The target is a GRAM domain-containing protein from Streptosporangiaceae.

Target sequence: MDEQELAKIFRDTDLVPAPGESVLHKGVANLWAGPEAVGGRLWLTSRVLVFRSHAVNVQTGVWAWPLEEIVSTAPVNTLGIVPNGLEVVLRNGERVRFVVRKRRAWMQAIQHANG

Starting antibody Fv, numbered sequentially along each chain: VH: QVKLQQSGAEFVKAGASVKLSCKTSGYTNTFLNIHWVKQSPGQGLEWIGEIYTGFGDTNYNQKFKGKATLTVDKSSSTAYMHLNSLTSEDSAVYYCTSRNIKVASWGQGTTVTVSS VL: DIELTQSPLSLPVSLGDQASISCTSSQSVRLGNGSNSLHWYLQKPGQSPKLLIYTISNRASGVPDRFSGSGSGTDFTLKISRVEAADLGIYFCSQRFGSTVTFGGGTKLEIK

Computed backbone of the complex, before any changes:
């Protein structure tokens, strides 16, 4: 069920599942945390974008960005040429970069959820 | 909106234990996290820990490990905090609270007074 | 362990003044790039705390636009552009780092 999946995704966050909340998109991702890339999984729900690292990474943890904090997304090529980078621009001016599969699908999903 | 109703004031002797309750109601998912917070007289807020009601998982402030034990009874939608080996330093108002992104619910607080 | 240091501890104001309250974290939010769990609460006398600002800069429902939050890294600020009597009380910041939550020591906003 979506609620049980959401509860696991939201472990160690300030979040609990909301009525009617669902997972809209998910996949394997890398998050750039300064000079290092952190491997994990990325989820988009009807309220939030959540990244969870897995335990074998140098950095571990969970990151959550409420959709109302996301201003825009843009493609960014890794090393200038590899078309797998996704940049999320936040209201506070911060920019978060991910490496994902099918980045256009991610951008579309985020835009639709913010809609 | 989740509503949190806490149990009444406790007047106990040093060395005793107390079990505080926090009953949830209203529009809620099956899965909540309930935080417990201590406020000593004239002082700020100290986070004690949290419990995730669906799985019973807990996180504790290291300072309160061994002092506080958090549990939940799903059938009654009630979270509990057990405080053991009470001293005068445990005299405080204890809150339960639940937050979900832009909404937060706080219980009304339970005053615990420990006498020697 | 993460500590949150609030400044000032007491902030006397006249009604209509601008007020500014600081919250400084003892540890950089390096792992929290984009995941900003810093929140502000107001506790009025005899009441439970209430959420005022979530995730650095977002006002909770019913919070007037004279309240604004800002900051990044270790330094965060709450501003009240024009203090009203209803704004008096104790302000707390809080922050989550993984499995740990911390509160600041509080700032009492009071009349001169």
């Amino acid at each position: 069920m979506d609620e049980q999946e959401l509860a696991k995704i939201f472990r160690d966050t300030d979040l609990v599942p909301a009525p009617g909340e669902s997972v809209l998109h998910k996949g394997v991702a890398n998050l750039w945390a300064g000079p290092e890339a952190v491997g994990g999984r990325l989820w988009l729900t009807s309220r939030v974008l959540v990244f969870r690292s897995h335990a074998v990474n140098v950095q571990t943890g969970v990151w959550a960005w409420p959709l109302e904090e996301i201003v825009s997304t843009a493609p960014v090529n890794t090393l200038g040429i590899v078309p797998n980078g996704l940049e999320v621009v936040l209201r506070n001016g911060e920019r978060v970069r991910f490496v994902v599969r099918k980045r256009r699908a991610w951008m579309q999903a985020i835009q639709h959820a913010n809609g | 909106q989740v509503k949190l109703q806490q149990s009444g004031a406790e007047f106990v002797k040093a060395g005793a234990s107390v079990k505080l309750s926090c009953k949830t109601s209203g529009y809620t998912n099956t899965f909540l996290n309930i935080h417990w917070v201590k406020q000593s007289p004239g002082q700020g807020l100290e986070w004690i820990g949290e419990i995730y009601t669906g799985f019973g998982d807990t996180n504790y402030n290291q300072k309160f490990k061994g002092k506080a034990t958090l549990t939940v009874d799903k059938s009654s939608s009630t979270a509990y905090m057990h405080l053991n080996s009470l001293t005068s330093e445990d005299s405080a108002v204890y809150y339960c609270t639940s937050r979900n992104i832009k909404v937060a619910s706080w219980g009304q607080g339970t005053t615990v007074t420990v006498s020697s | 362990d993460i500590e949150l240091t609030q400044s000032p501890l007491s902030l006397p104001v006249s009604l209509g003044d601008q007020a500014s309250i600081s919250c400084t974290s003892s540890q950089s939010v390096r792992l929290g790039n984009g995941s900003n769990s810093l929140h502000w609460y107001l506790q009025k006398p005899g009441q439970s705390p209430k959420l005022l600002i979530y995730t650095i800069s977002n006002r909770a429902s019913g919070v007037p636009d004279r309240f604004s939050g800002s900051g990044s890294g270790t330094d965060f600020t709450l501003k009240i552009s024009r203090v009203e009597a209803a704004d008096l009380g104790i302000y707390f910041c809080s922050q989550r780092f993984g499995s740990t939550v911390t509160f600041g020591g509080g700032t009492k906003l009071e009349i001169k």

Every structure and binding outcome described here comes from prediction, and nothing has been measured.

## Step 1: light N36→Y and I56→N

Light N36, in CDR-L1, grazes target N92 and E94, while light I56, in CDR-L2, just reaches N92. With tyrosine and asparagine in their respective places, computed binding goes down sharply, and the starting design remains the current lead. The variant cannot be placed reliably on the target. Added bulk or altered loop packing may be responsible, but the two changes cannot be separated.

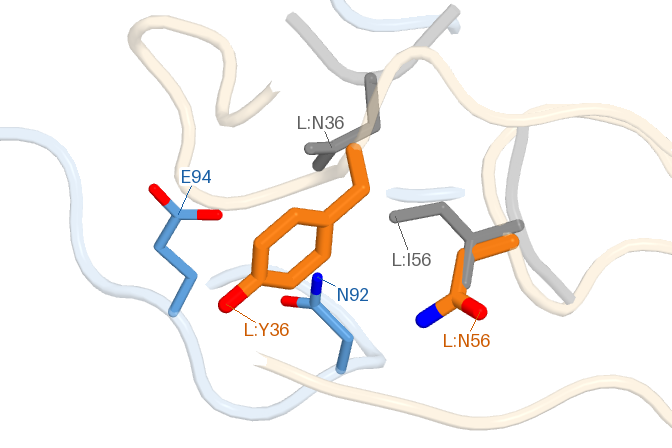
Light N36→Y and I56→N overlaid on the earlier pose near target N92 and E94, with old side chains gray, new ones orange and target residues blue. The close-ups each come from a single predicted structure, whose polar contacts are dashed; the text follows the consensus of the predictions, so the two can differ.

## Step 2: heavy F31→Y and light G32→R

Heavy F31, in CDR-H1, rests against target E3, Q4 and A7 in the N-terminal helix, and against P17. Light G32, in CDR-L1, brushes target W63. Together, the tyrosine and arginine replacements underperform in silico, and neither is kept. No dependable pose emerges, so this step alone cannot distinguish the cost of a new hydroxyl from that of a long, charged side chain.

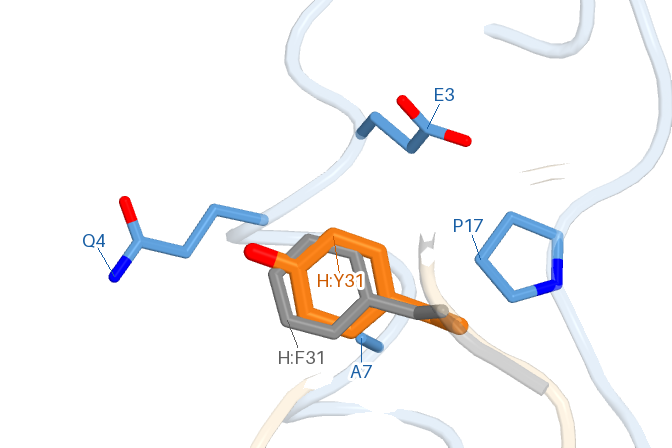
Heavy F31→Y beside target E3, Q4, A7 and P17.

## Step 3: heavy N100→Y

In CDR-H3, heavy N100 lies against target V16 and hydrogen-bonds to its backbone and to target R47. The tyrosine variant is predicted to bind more weakly and is dropped. Its position on the target is uncertain, but a large ring plausibly fits poorly where a short polar group links a loop backbone to an arginine.

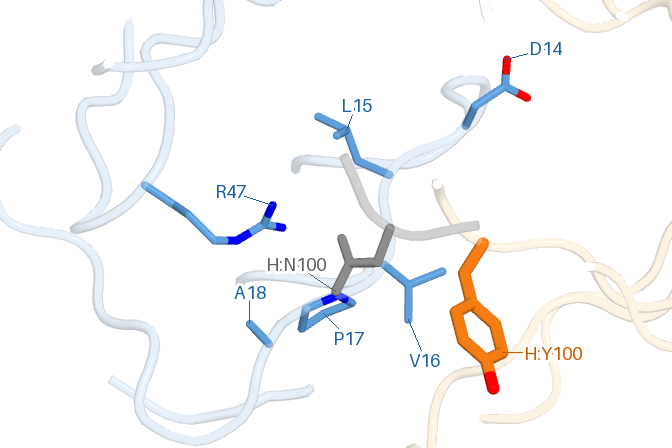
Heavy N100→Y with target residues D14 to A18 and R47.

## Step 4: light R96→A

Light R96, in CDR-L3, lies along target D12 and T13, hydrogen-bonds to the T13 backbone and forms a salt bridge with D14. Truncation to alanine is predicted to be severely damaging, so the arginine stays. The variant has no trustworthy pose. A methyl group offers neither charge nor hydrogen bonding, which suggests that the arginine anchors this acidic target loop.

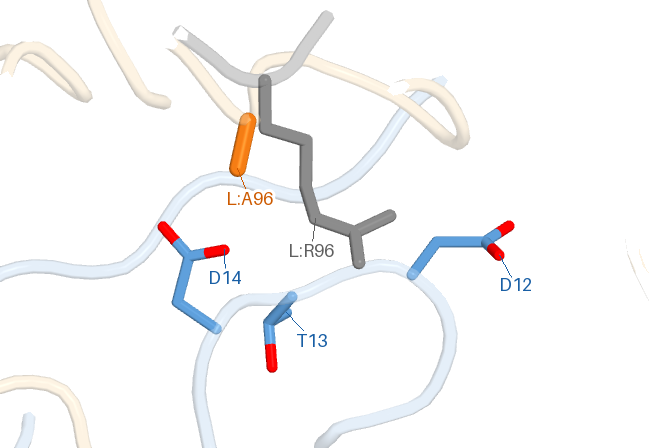
Light R96→A overlaid on the earlier pose, with target D12, T13 and D14.

## Step 5: light G32→S and G34→A

Both glycines belong to CDR-L1, where light G32 skims target W63 and light G34 hydrogen-bonds through its backbone to target W65. With serine and alanine installed, computed binding goes up, and this variant becomes the current lead.

The new residues make only glancing contacts, but their neighbours engage a target strand: light N33 settles against W63, and light S35 meets V62 and bonds to its backbone. Heavy N100 meanwhile loses its bond to target R47. Replacing flexible glycines may favor a loop shape that suits the strand, although neither change can be credited alone.

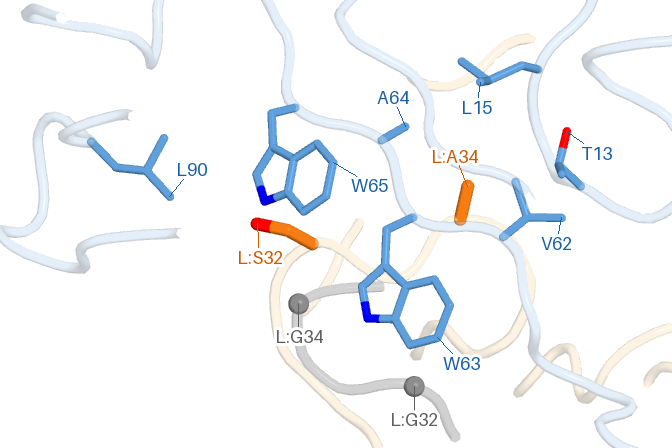
Light G32→S and G34→A, with the old binder overlaid on the new pose, near target T13, L15, V62 to W65 and L90.

## Step 6: heavy T30→N and light G98→R

Heavy T30, in CDR-H1, hydrogen-bonds to target E3 through both backbone and side chain. Light G98, in CDR-L3, sits at the fringe of target D12, Q59 and T60. The pair leaves computed binding about level and is not adopted.

Heavy N30 has no persistent target contact, and light R98 remains peripheral. New hydrogen bonds from heavy N33, heavy Y52 and light R96 to the target backbone at D12 and T13 may offset the loss at E3.

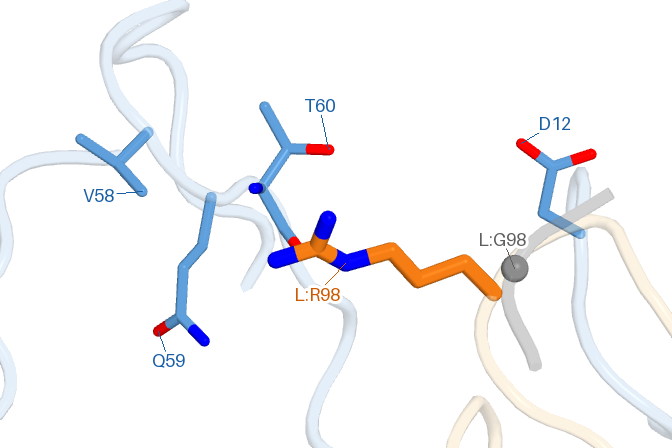
Light G98→R near target D12, V58, Q59 and T60.

## Step 7: heavy I101→Q

Heavy I101, in CDR-H3, contacts target L15 and shares a main-chain hydrogen bond with target D14. Glutamine is predicted to be tolerated without benefit, and the current lead stands. It keeps the L15 contact, while the D14 bond and the bond from heavy N100 to target V16 disappear. A branched hydrophobic side chain therefore seems dispensable here.

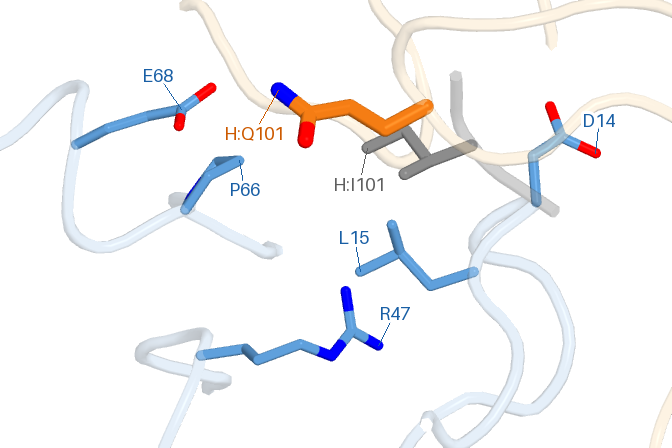
Heavy I101→Q among target D14, L15, R47, P66 and E68.

## Step 8: heavy F31→Y

The change at heavy F31, whose ring covers target E3, Q4, A7 and P17, now appears alone. It makes little difference in silico, and phenylalanine is retained. Tyrosine covers the same residues, although heavy T30 loses its backbone bond to target E3. Either ring appears to serve, which points toward light G32→R as the liability in step 2, with the caveat that CDR-L1 has since changed.

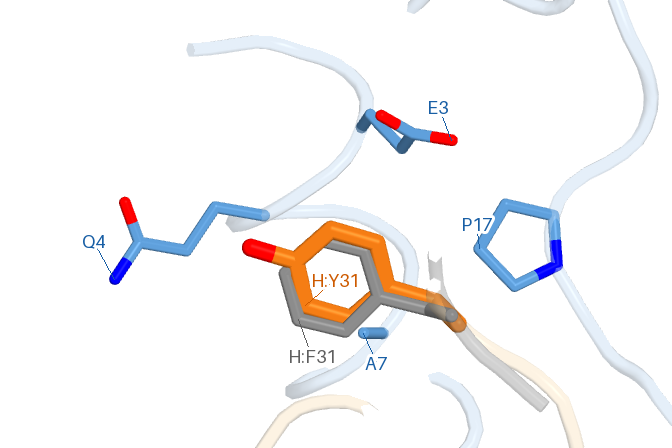
Heavy F31→Y against target E3, Q4, A7 and P17.

## Step 9: light G98→R

Light G98, marginally in contact with target D12, Q59 and T60, now becomes arginine without the accompanying heavy T30→N. This change is expected to hurt and is discarded. The arginine only grazes D12 and T60, apparently adding bulk without securing a salt bridge. Heavy T30 loses its backbone bond to target E3, but that was tolerated in step 8, so the contacts do not fully explain the decline.

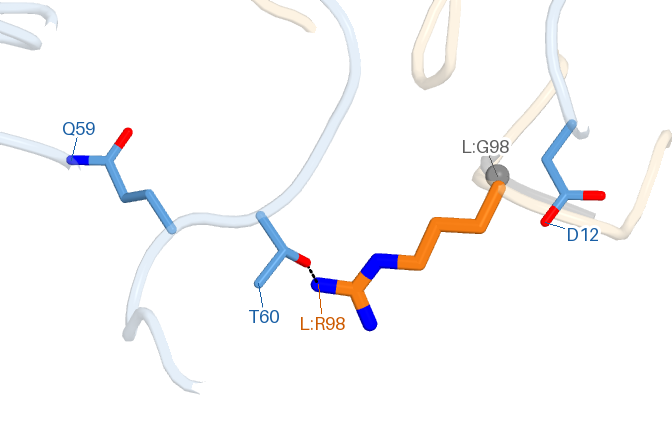
Light G98→R beside target D12, Q59 and T60.

## Step 10: heavy I101→K and light G98→S

Lysine replaces heavy I101, which meets target L15 and the D14 backbone, and serine replaces light G98 near target D12, Q59 and T60. Computed binding is essentially unchanged, and neither is carried forward.

The lysine finds no stable partner, and the serine hardly reaches the target. Heavy T30, F31 and F55 lose contacts with the target helix, perhaps balanced by a new hydrogen bond from light S37 to target D14.

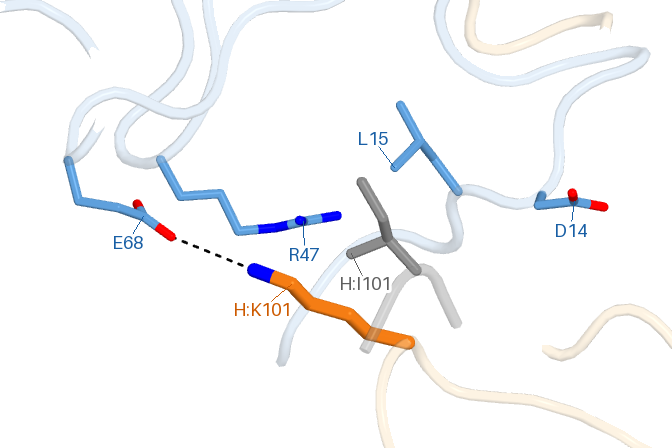
Heavy I101→K with target D14, L15, R47 and E68.

## Step 11: heavy N29→S

Heavy N29, in CDR-H1, leans on target E3 and hydrogen-bonds to the backbone of target P17. Serine is predicted to be tolerated but does not displace the current lead. The shorter side chain bonds to E3 instead of P17, and heavy T30 gives up its backbone bond to E3. This looks like a roughly even exchange of polar contacts.

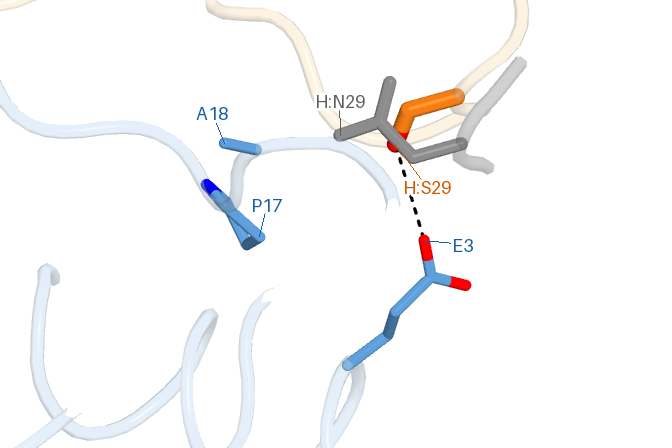
Heavy N29→S near target E3, P17 and A18.

## Step 12: light L31→N and S37→R

Within CDR-L1, light L31 makes slight contact with target W63, N92 and E94, whereas light S37 has no consistent partner. The doubly changed variant underperforms in silico and is set aside.

The asparagine merely brushes target E94 and the arginine target A64. Heavy N29 gains a bond to target E3, while heavy I101 loses its main-chain bond to target D14. Removing a hydrophobic residue or adding a bulky cation may unsettle the loop, but the contacts give no clear cause.

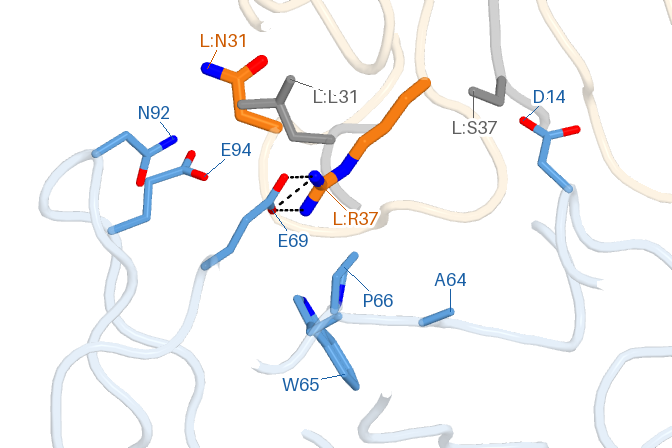
Light L31→N and S37→R among target D14, A64 to P66, E69, N92 and E94.

## Step 13: heavy N100→D

In the current lead, heavy N100 still touches target V16 and bonds to its backbone, but no longer engages target R47. With aspartate, the Fv is predicted to bind more tightly, and the change is carried forward.

Heavy D100 preserves the V16 contacts and forms a salt bridge with R47. Similar size with complementary charge probably explains why it fares better than tyrosine did. Elsewhere, CDR-L1 gains contacts, including with target P66 and E94, while heavy I101 loses its main-chain bond to target D14.

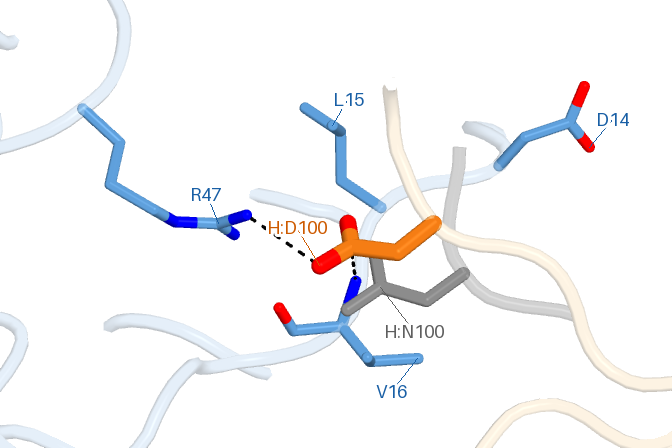
Heavy N100→D with target D14, L15, V16 and R47.

## Step 14: heavy I101→Y

Heavy I101 now sits against target L15 and P66. The tyrosine variant outperforms the current lead in silico and takes its place.

Heavy Y101 keeps those contacts, extends onto target E68, hydrogen-bonds to E68 and E69, and restores the main-chain bond with D14. CDR-H1 gains contacts with target E3 and P19, although light R96 loses its bond to target T13. Tyrosine likely suits this site because its ring covers a nonpolar patch while presenting a hydroxyl to the acidic edge, a combination that glutamine and lysine lack.

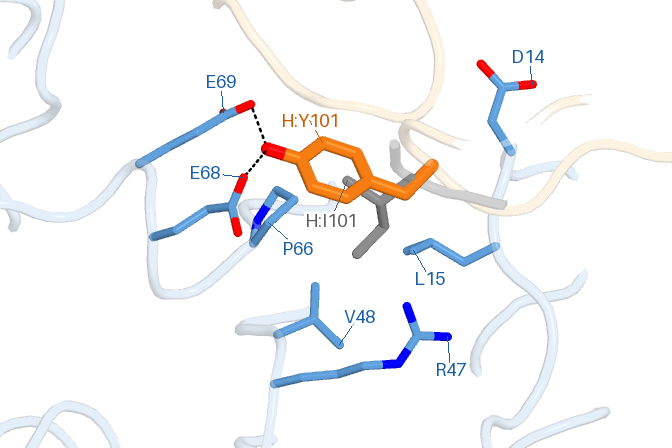
Heavy I101→Y among target D14, L15, R47, V48, P66, E68 and E69.

## Step 15: heavy Y52→R

Heavy Y52, in CDR-H2, lies against target R11 and bonds to the backbone of target D12. Arginine is expected neither to help nor to hurt appreciably, so tyrosine remains. Heavy R52 still contacts R11 but bonds to the backbone of target A7 instead. The retained packing and new bond may compensate for bringing positive charges together.

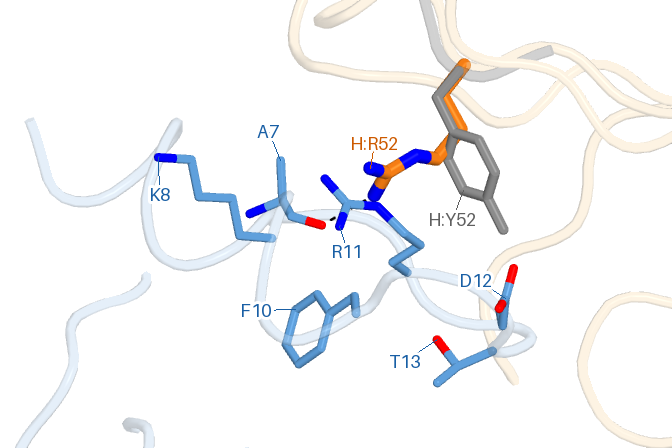
Heavy Y52→R beside target A7, K8 and F10 to T13.

## The resulting design and the target's preferences

The best design overall is that of step 14, combining light G32→S and G34→A with heavy N100→D and I101→Y. It is predicted to bind far more tightly than the starting Fv, and its interface is modelled with confidence.

Final sequence: VH: QVKLQQSGAEFVKAGASVKLSCKTSGYTNTFLNIHWVKQSPGQGLEWIGEIYTGFGDTNYNQKFKGKATLTVDKSSSTAYMHLNSLTSEDSAVYYCTSRDYKVASWGQGTTVTVSS VL: DIELTQSPLSLPVSLGDQASISCTSSQSVRLSNASNSLHWYLQKPGQSPKLLIYTISNRASGVPDRFSGSGSGTDFTLKISRVEAADLGIYFCSQRFGSTVTFGGGTKLEIK

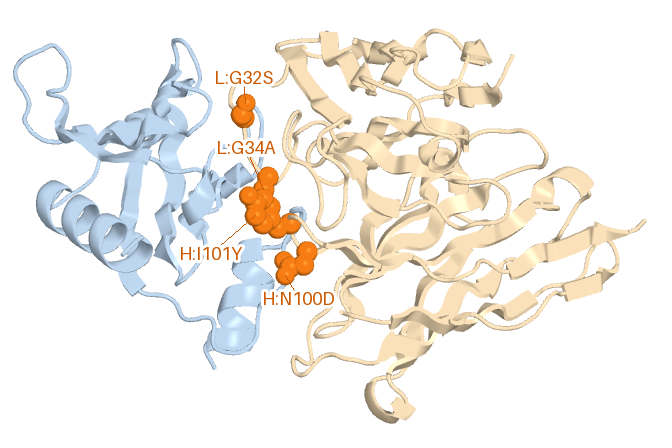
The final complex, with the target pale blue, the binder pale orange and side chains that differ from the start as orange spheres.

The predictions favor precisely placed complementary charges around the target loop from R11 to V16. Light R96 and heavy R99 pair with target D14, and heavy D57 with target R11, though of these only light R96 is probed directly. Heavy position 100 is best served by a short acid that reaches target R47, and heavy 101 by a tyrosine spanning target L15, P66, E68 and E69.

On the flanks, the models accept either phenylalanine or tyrosine at heavy 31 against the target helix, and prefer serine and alanine together over glycines at light 32 and 34, beside the target strand from V62 to P66. Heavy 29 and 52 allow some variation.

The predictions argue against removing the arginine at light 96, placing a large ring at heavy 100, or introducing arginine alone at light 98. Bulky residues in CDR-L1 also warrant caution, since every variant adding one underperforms in silico, although each carries a second change.